Client: How does an antibody grip a surface where basic side chains lie among exposed hydrophobic ones? It has to accommodate charge while covering greasy patches. My target is the cyanophage baseplate Pam3 plug gp18 domain-containing protein from Alcaligenaceae.

Target sequence: MRQIPLSLDPNQSLGVVLGGQNCKIRLAQRSTGLYLDLFVNDAPVVQSVLCRDRVKIVRGEHLGFVGELVFIDRFGRLDPDYSGLTGRFALVYIEAHEL

Starting Fv: VH: EVQLVQSGAEVKKPGASVKVSCKASGYTFTKMAIHWVRQAPGQGLEWIGYIDPGRGTATYARKFQGRVTMTADTSTSTVYMELSSLRSEDTAVYYCARNPVYFSPGFAYWGQGTLVTVSS VL: DVQVTQSPSSLSASVGDRVTITCRSSQSLSEQDFINDLSWYLHKPGKAPQLLIYEASNRASGVPDRFSGSGSGTDFTLTISSLQPEDFATYYCQQNWDDTWTFGQGTKVEIK

A model of the two together, with the target as the first chain:
């Protein structure tokens, strides 16, 4: 498993290589929670997924992404919000062989 | 190296309060939770709660709700656990413990323990 | 709240023995998404507890290979494949599924 570094910004976008895949991740904090978009090689894989603690984001339903993304509350069981993205709430990439 | 250094032993009477400190070093204080766990004589380990020192929020075990308060001082990298309305059954060794760096719910780093004795 | 119960409460064993300790939770500790919220600790009098196993089966740094964890759902096992003199201690399982970080009552492993 690999943690993806994030910032405290309520709206952020980052490029990252995951399992050899060129990914773009967008995060947006809304009043109802933290939402994620995933792009692989500039193609959308998932969009506007509500991030919940220890709940798979991609769920293996998209042929355009190998592996999985999940948020983990490292302290307890809260769903992620932007104010904890540099410590408490970790975005984790899980490689396909680890599933 | 991660270190958690606790305050010294305390002797208290029933009905009093105790405030135990845990000074952290060797890591970024606000990026890790600090838990409190106790062991009464002849008993097992008992979880009391944890504090998020960066957000200043805490979660307490139901048994201790209303009697325990956890605070953090980021300028000294110190967590405090205050237990009020002490009873003789609160006599225990109190430990602070830190979460690990990655994805493990286990406590890898512990303070040395603080003996709190409640006697009349 | 989730409760965890260990079995046995105590046991006597000799150096070289295989030791098995079980931990049962009042509800499943398996996450929807593969994460088991169970850890094992070793505790000796006068010392802080030592983490042995996290996420049901992963050995903590510096923990010898003779310690192994297994299980999922409600049933978990700590196994010591060949007991050593330093392994006589009290062992605790611990869960954090419901954000309450509950410990089992402990299993004391004594020299026979």
């Amino acid at each position: 498993m690999r943690q993806i570094p994030l910032s405290l910004d309520p709206n952020q976008s980052l490029g990252v290589v995951l399992g050899g895949q060129n990914c773009k991740i967008r995060l947006a904090q809304r009043s109802t929670g933290l939402y994620l978009d995933l792009f692989v090689n500039d193609a959308p894989v998932v969009q506007s997924v509500l991030c919940r603690d220890r709940v798979k984001i991609v769920r293996g339903e998209h042929l355009g992404f190998v592996g999985e993304l999940v948020f983990i509350d490292r302290f307890g069981r809260l769903d992620p919000d932007y104010s904890g993205l540099t410590g408490r709430f970790a975005l984790v990439y899980i490689e396909a062989h680890e599933l | 190296e991660v270190q958690l250094v606790q305050s010294g032993a305390e002797v208290k009477k029933p009905g009093a309060s105790v405030k135990v400190s845990c000074k952290a070093s060797g890591y970024t204080f606000t990026k890790m939770a600090i838990h409190w766990v106790r062991q009464a004589p002849g008993q097992g380990l008992e979880w009391i709660g944890y504090i998020d020192p960066g957000r200043g929020t805490a979660t307490y075990a139901r048994k201790f709700q209303g009697r325990v308060t956890m605070t953090a001082d980021t300028s000294t990298s110190t967590v405090y656990m205050e237990l009020s309305s002490l009873r003789s059954e609160d006599t225990a060794v109190y430990y602070c413990a830190r979460n690990p760096v990655y994805f493990s719910p286990g406590f890898a780093y512990w303070g040395q323990g603080t003996l709190v004795t409640v006697s009349s | 709240d989730v409760q965890v119960t260990q079995s046995p409460s105590s046991l006597s064993a000799s150096v070289g023995d295989r030791v098995t300790i079980t931990c049962r939770s009042s509800q499943s500790l398996s996450e929807q998404d593969f994460i088991n919220d169970l850890s094992w600790y070793l505790h000796k009098p006068g010392k802080a507890p030592q983490l042995l196993i996290y996420e049901a089966s992963n050995r903590a740094s510096g923990v010898p290979d003779r310690f192994s964890g297994s299980g999922s759902g409600t049933d978990f096992t700590l196994t010591i494949s060949s007991l050593q003199p330093e392994d006589f201690a009290t062992y605790y399982c611990q869960q954090n599924w419901d954000d309450t970080w509950t410990f089992g009552q402990g299993t004391k492993v004594e020299i026979k």

Consultant: All structures and outcomes here are computed, so each statement about binding is a prediction from a modeled interface, not a measurement. HC and LC mark the binder's heavy and light chains, each numbered sequentially. Initially, HC Y50 and HC D52 meet target F75 and R88, LC D37 pairs with target R77, and CDR-L1 lies against target R54, K56 and I94. Each trial is compared with the reference, the best design so far.

Client: What does LC E31D do?

Consultant: Computed binding stays about level. Neither acid makes a lasting target contact from this CDR-L1 position, which may be why shortening it matters little. The start remains the reference.

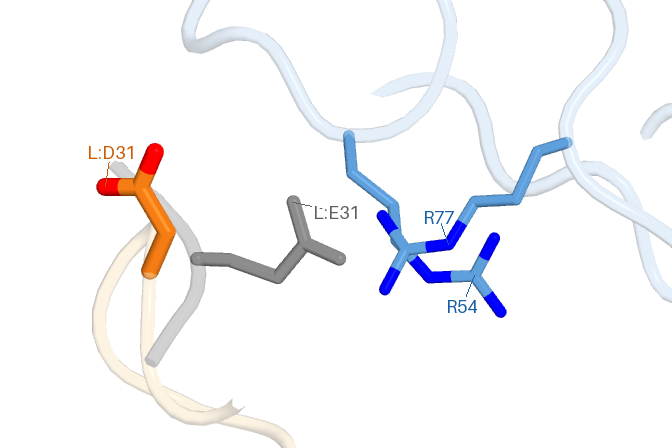
LC E31D is shown with the old side chain gray, the new one orange, and target R54 and R77 blue. Dashes in these pictures mark polar contacts in a single prediction; some don't hold up in repeat predictions, and the text doesn't count them.

Client: And HC A33L, in CDR-H1?

Consultant: It is predicted to weaken binding. Alanine rests against target F75, whereas the leucine variant has no reliably modeled placement. The larger side chain may crowd that ring.

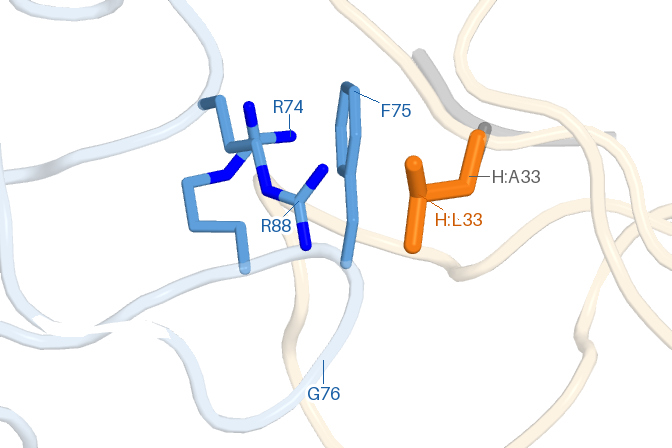
HC A33L is overlaid on the reference pose beside target R74, F75, G76 and R88.

Client: How about LC F34M?

Consultant: That is a poorer predicted binder. The CDR-L1 phenylalanine lies against target K56 and I94; with methionine, the pose becomes uncertain. A flexible chain perhaps holds this patch less well, despite being hydrophobic.

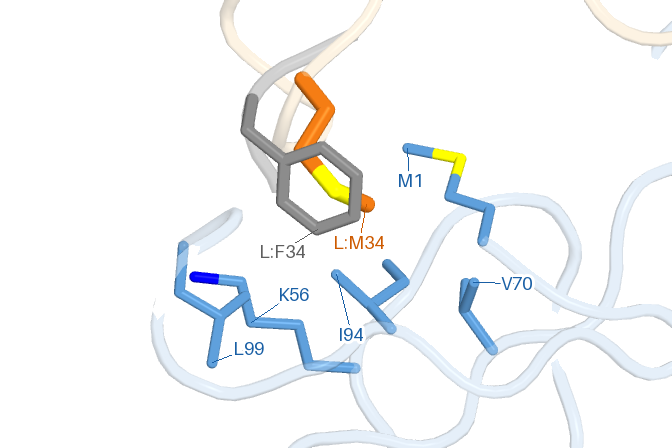
LC F34M appears with target M1, K56, V70, I94 and L99.

Client: What happens with HC K31I?

Consultant: Computed binding goes down. This CDR-H1 lysine hydrogen-bonds to the backbone of target T86, while its own backbone bonds to target R74. Isoleucine has no side-chain donor, a plausible cost, though the variant's pose is too doubtful to tell.

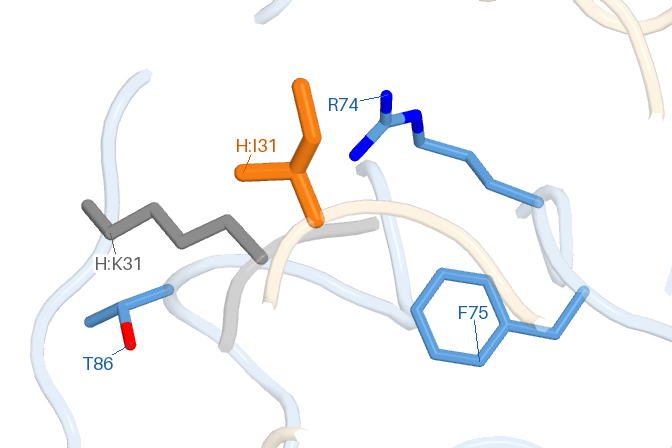
HC K31I is drawn with target R74, F75 and T86.

Client: What about HC A33D?

Consultant: The change is computed to be unfavorable. No dependable pose emerges, but replacing the methyl group against target F75 with a carboxylate probably adds both bulk and a charge that is costly to bury.

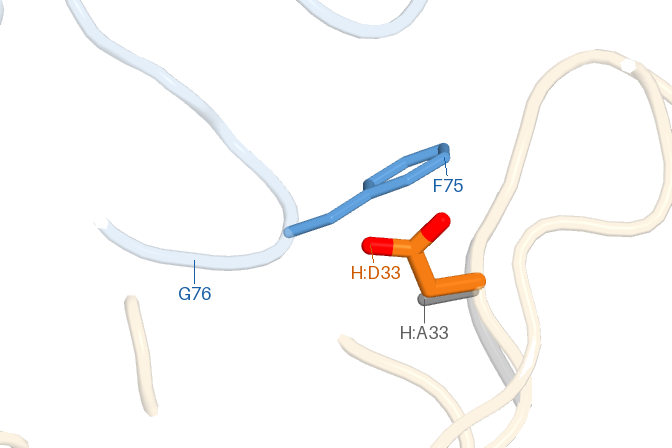
HC A33D is overlaid on the reference pose near target F75 and G76.

Client: And HC A33G?

Consultant: This is expected to be a stronger binder, and it becomes the reference. Glycine only grazes target F75, but HC H35 gains a hydrogen bond to that residue's backbone, and HC Y50 and LC W101 settle against target G76. Removing the methyl seems to let the target loop seat differently, outweighing lost contacts from HC K31 to target R74 and LC W97 to target R77.

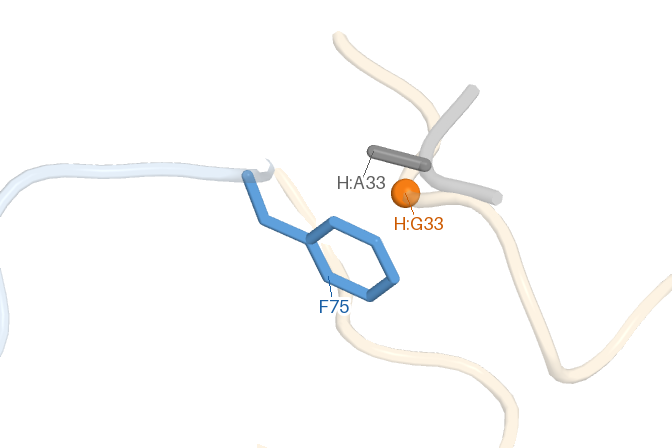
HC A33G is shown beside target F75.

Client: What does LC I35F do?

Consultant: Computed binding goes up, so the change is carried forward. Isoleucine leans on target R54, while phenylalanine also reaches target I72, apparently bridging the arginine and a hydrophobic strand residue. The HC K31 backbone bond to target R74 returns too.

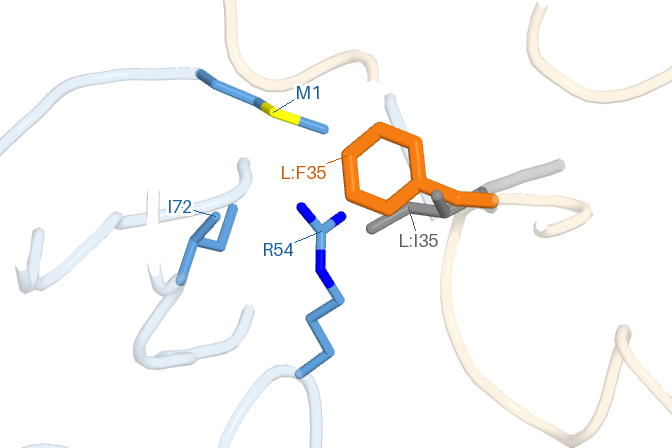
LC I35F appears with target M1, R54 and I72.

Client: How does HC P53L fare?

Consultant: It is a far poorer predicted binder. Both residues merely brush target F75, so contacts do not explain the drop. Proline may shape CDR-H2 next to the salt bridge between HC D52 and target R88.

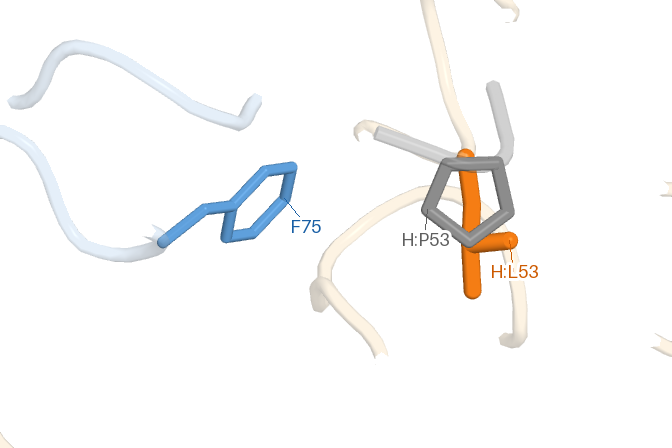
HC P53L is drawn near target F75.

Client: And LC F34I?

Consultant: It is predicted to strengthen binding and joins the reference. Phenylalanine here touches target M1, K56, I94 and L99; isoleucine keeps only target K56 and I94. Coverage therefore cannot explain the gain, but a compact, beta-branched shape may fit better.

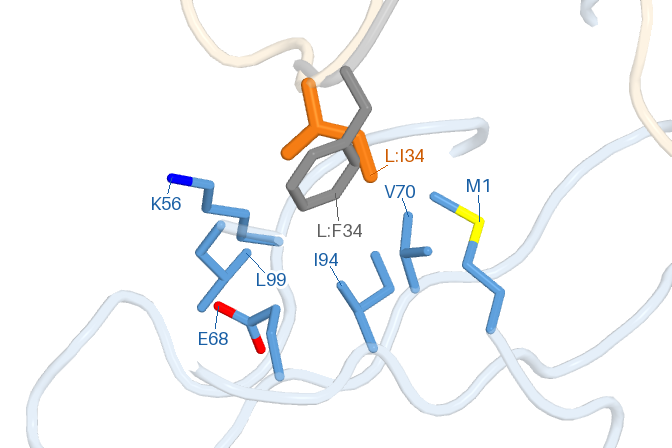
LC F34I is shown among target M1, K56, V70, I94 and L99.

Client: What about LC F35I on this background?

Consultant: The reversal is expected to give a weaker binder. The ring rests on target R54 and I72, which isoleucine scarcely reaches, supporting the idea that this position needs reach. Phenylalanine stays.

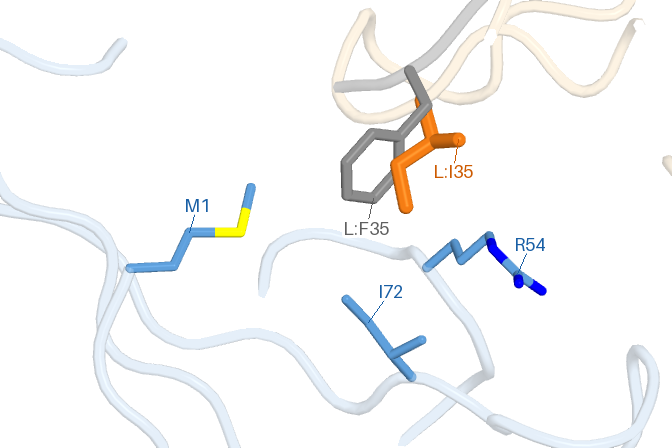
LC F35I appears beside target M1, R54 and I72.

Client: What happens with LC N96S, in CDR-L3?

Consultant: Predicted binding is essentially unchanged, and the reference stands. Both residues hydrogen-bond to target R77 through their backbone, which likely makes the smaller side chain tolerable.

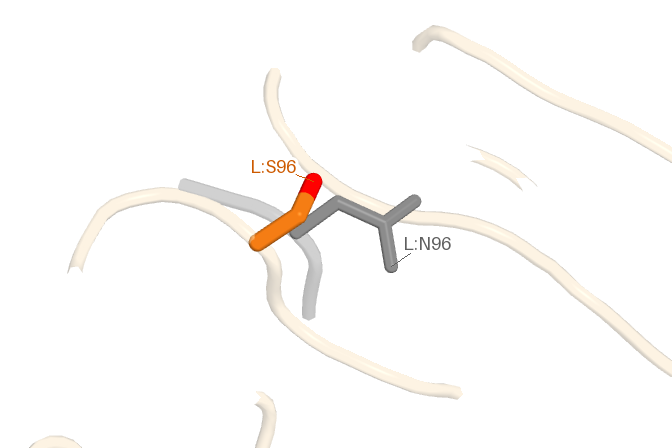
LC N96S is shown with no target residue close enough to draw.

Client: And HC G106S + LC D33Y?

Consultant: The pair is computed to be favorable and becomes the reference. LC D33 has no stable contact at this stage, whereas tyrosine lies against target R54 and V55. The backbones of LC E31 and LC Q32 gain hydrogen bonds to target K56, and HC P105 meets target R54, although LC N96 and LC W97 lose backbone bonds to target R77. HC position 106, in CDR-H3, makes no steady contact either way, but neither change is tested alone, so the credit belongs to the pair.

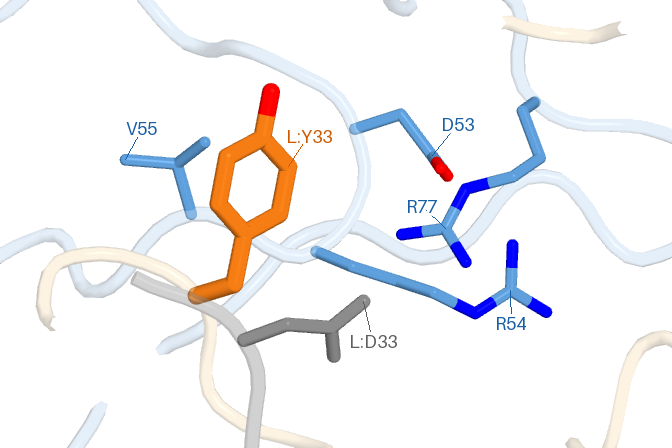
LC D33Y is drawn with target D53, R54, V55 and R77.

Client: What does HC D52L do?

Consultant: Computed binding falls sharply. Aspartate touches target F75 and forms a salt bridge with target R88; the leucine variant cannot be placed with confidence. Leucine is similarly branched but uncharged, suggesting that the charge pairing matters.

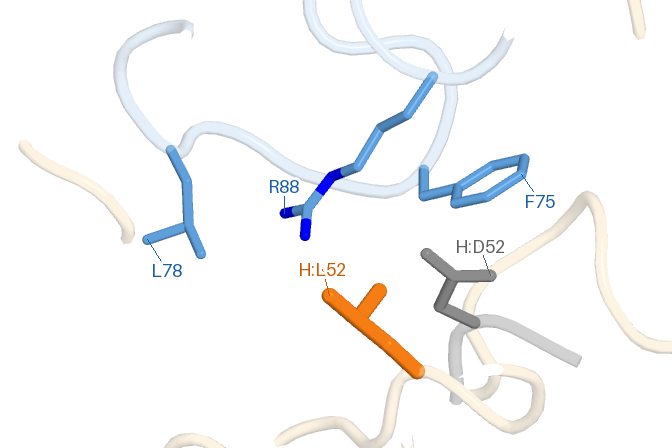
HC D52L appears with target F75, L78 and R88.

Client: How does LC E31D fare in the present reference?

Consultant: It is computed to be about neutral and is not kept. The position now bonds to target K56, but through its backbone, which either acid supplies.

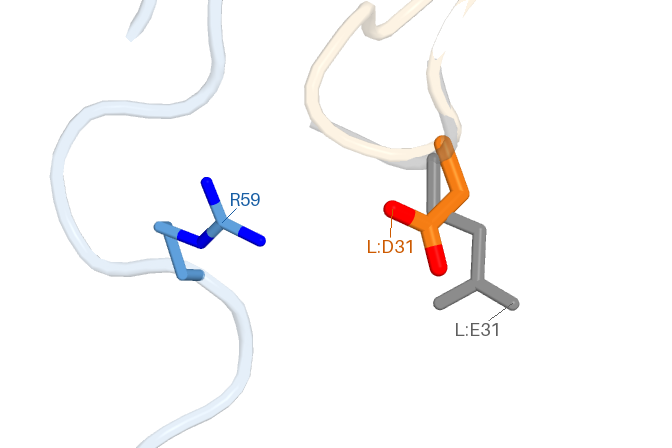
LC E31D is shown with target R59.

Client: What about HC P53S + LC F35I?

Consultant: Together they are predicted to weaken binding greatly. Serine loses proline's glancing contact with target F75. Isoleucine keeps target I72 but gives up target M1 and R54, and neighboring LC I34 also leaves target R54. Altered loop shape and thinner packing could both contribute, in unknown shares.

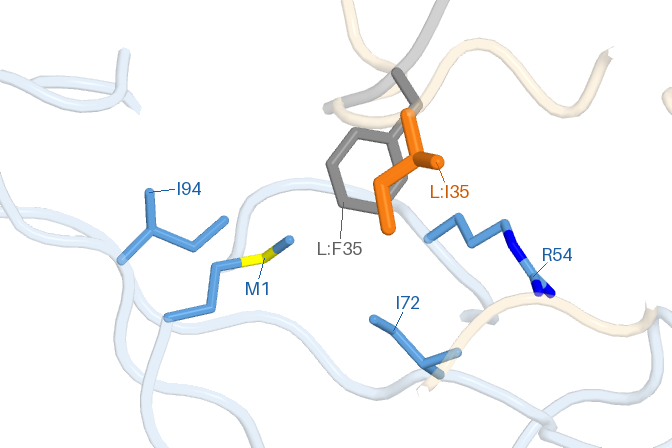
LC F35I is drawn beside target M1, R54, I72 and I94.

Client: And LC F35W + LC D99N?

Consultant: Computed binding holds roughly steady, so neither is adopted. Tryptophan retains target M1, R54 and I72 and adds target I94. In CDR-L3, asparagine, like aspartate, rests on target R77 and bonds to its backbone. A larger ring and a lost charge seem tolerable, at least together.

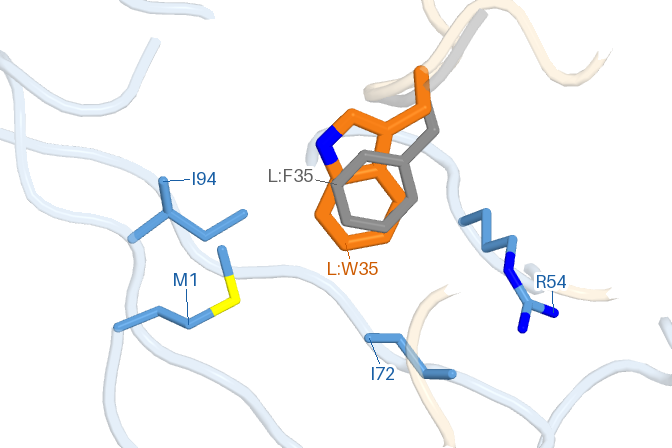
LC F35W appears with target M1, R54, I72 and I94.

Client: What happens with LC I34L?

Consultant: That is expected to be a weaker binder. Leucine keeps the backbone hydrogen bond with target R54 and still touches target K56, V70 and I94, but no longer packs against the arginine. LC E31 also loses its bond to target K56. Since these side chains are isomers, the branch position probably matters.

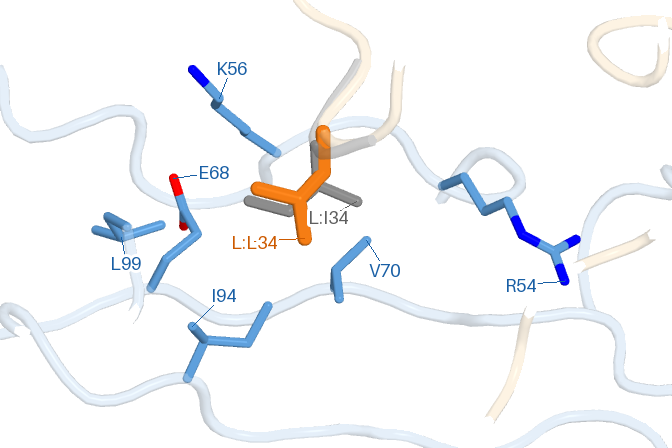
LC I34L is shown among target R54, K56, V70 and I94.

Client: Which design ranks highest overall?

Consultant: The one carrying HC A33G + HC G106S + LC D33Y + LC F34I + LC I35F. It is a far better predicted binder than the start, with a confidently modeled interface.

Its sequence: VH: EVQLVQSGAEVKKPGASVKVSCKASGYTFTKMGIHWVRQAPGQGLEWIGYIDPGRGTATYARKFQGRVTMTADTSTSTVYMELSSLRSEDTAVYYCARNPVYFSPSFAYWGQGTLVTVSS VL: DVQVTQSPSSLSASVGDRVTITCRSSQSLSEQYIFNDLSWYLHKPGKAPQLLIYEASNRASGVPDRFSGSGSGTDFTLTISSLQPEDFATYYCQQNWDDTWTFGQGTKVEIK

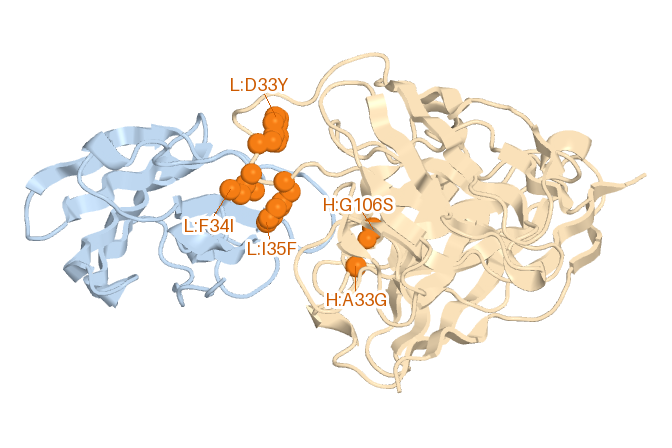
The whole complex shows the target in pale blue and the binder in pale orange, with side chains that differ from the start as orange spheres.

Client: So what does this target want from a binder?

Consultant: The predictions favor a closely fitted CDR-L1 over target R54, V55, K56 and the nearby hydrophobic strands. That means isoleucine at LC 34, an aromatic ring at LC 35, and tyrosine at LC 33, the last supported only alongside serine at HC 106.

Around target F75 and G76, they favor glycine at HC 33, apparently leaving HC H35, HC Y50 and LC W101 to hold the loop. They also favor aspartate at HC 52 facing target R88, with proline at HC 53. LC D37 keeps its salt bridge to target R77, though no trial tests it.

They argue against bulk or charge at HC 33, isoleucine at HC 31 or LC 35, leucine at HC 52 or HC 53, and methionine or leucine at LC 34. Conservative swaps where the backbone makes the contact are expected to change little.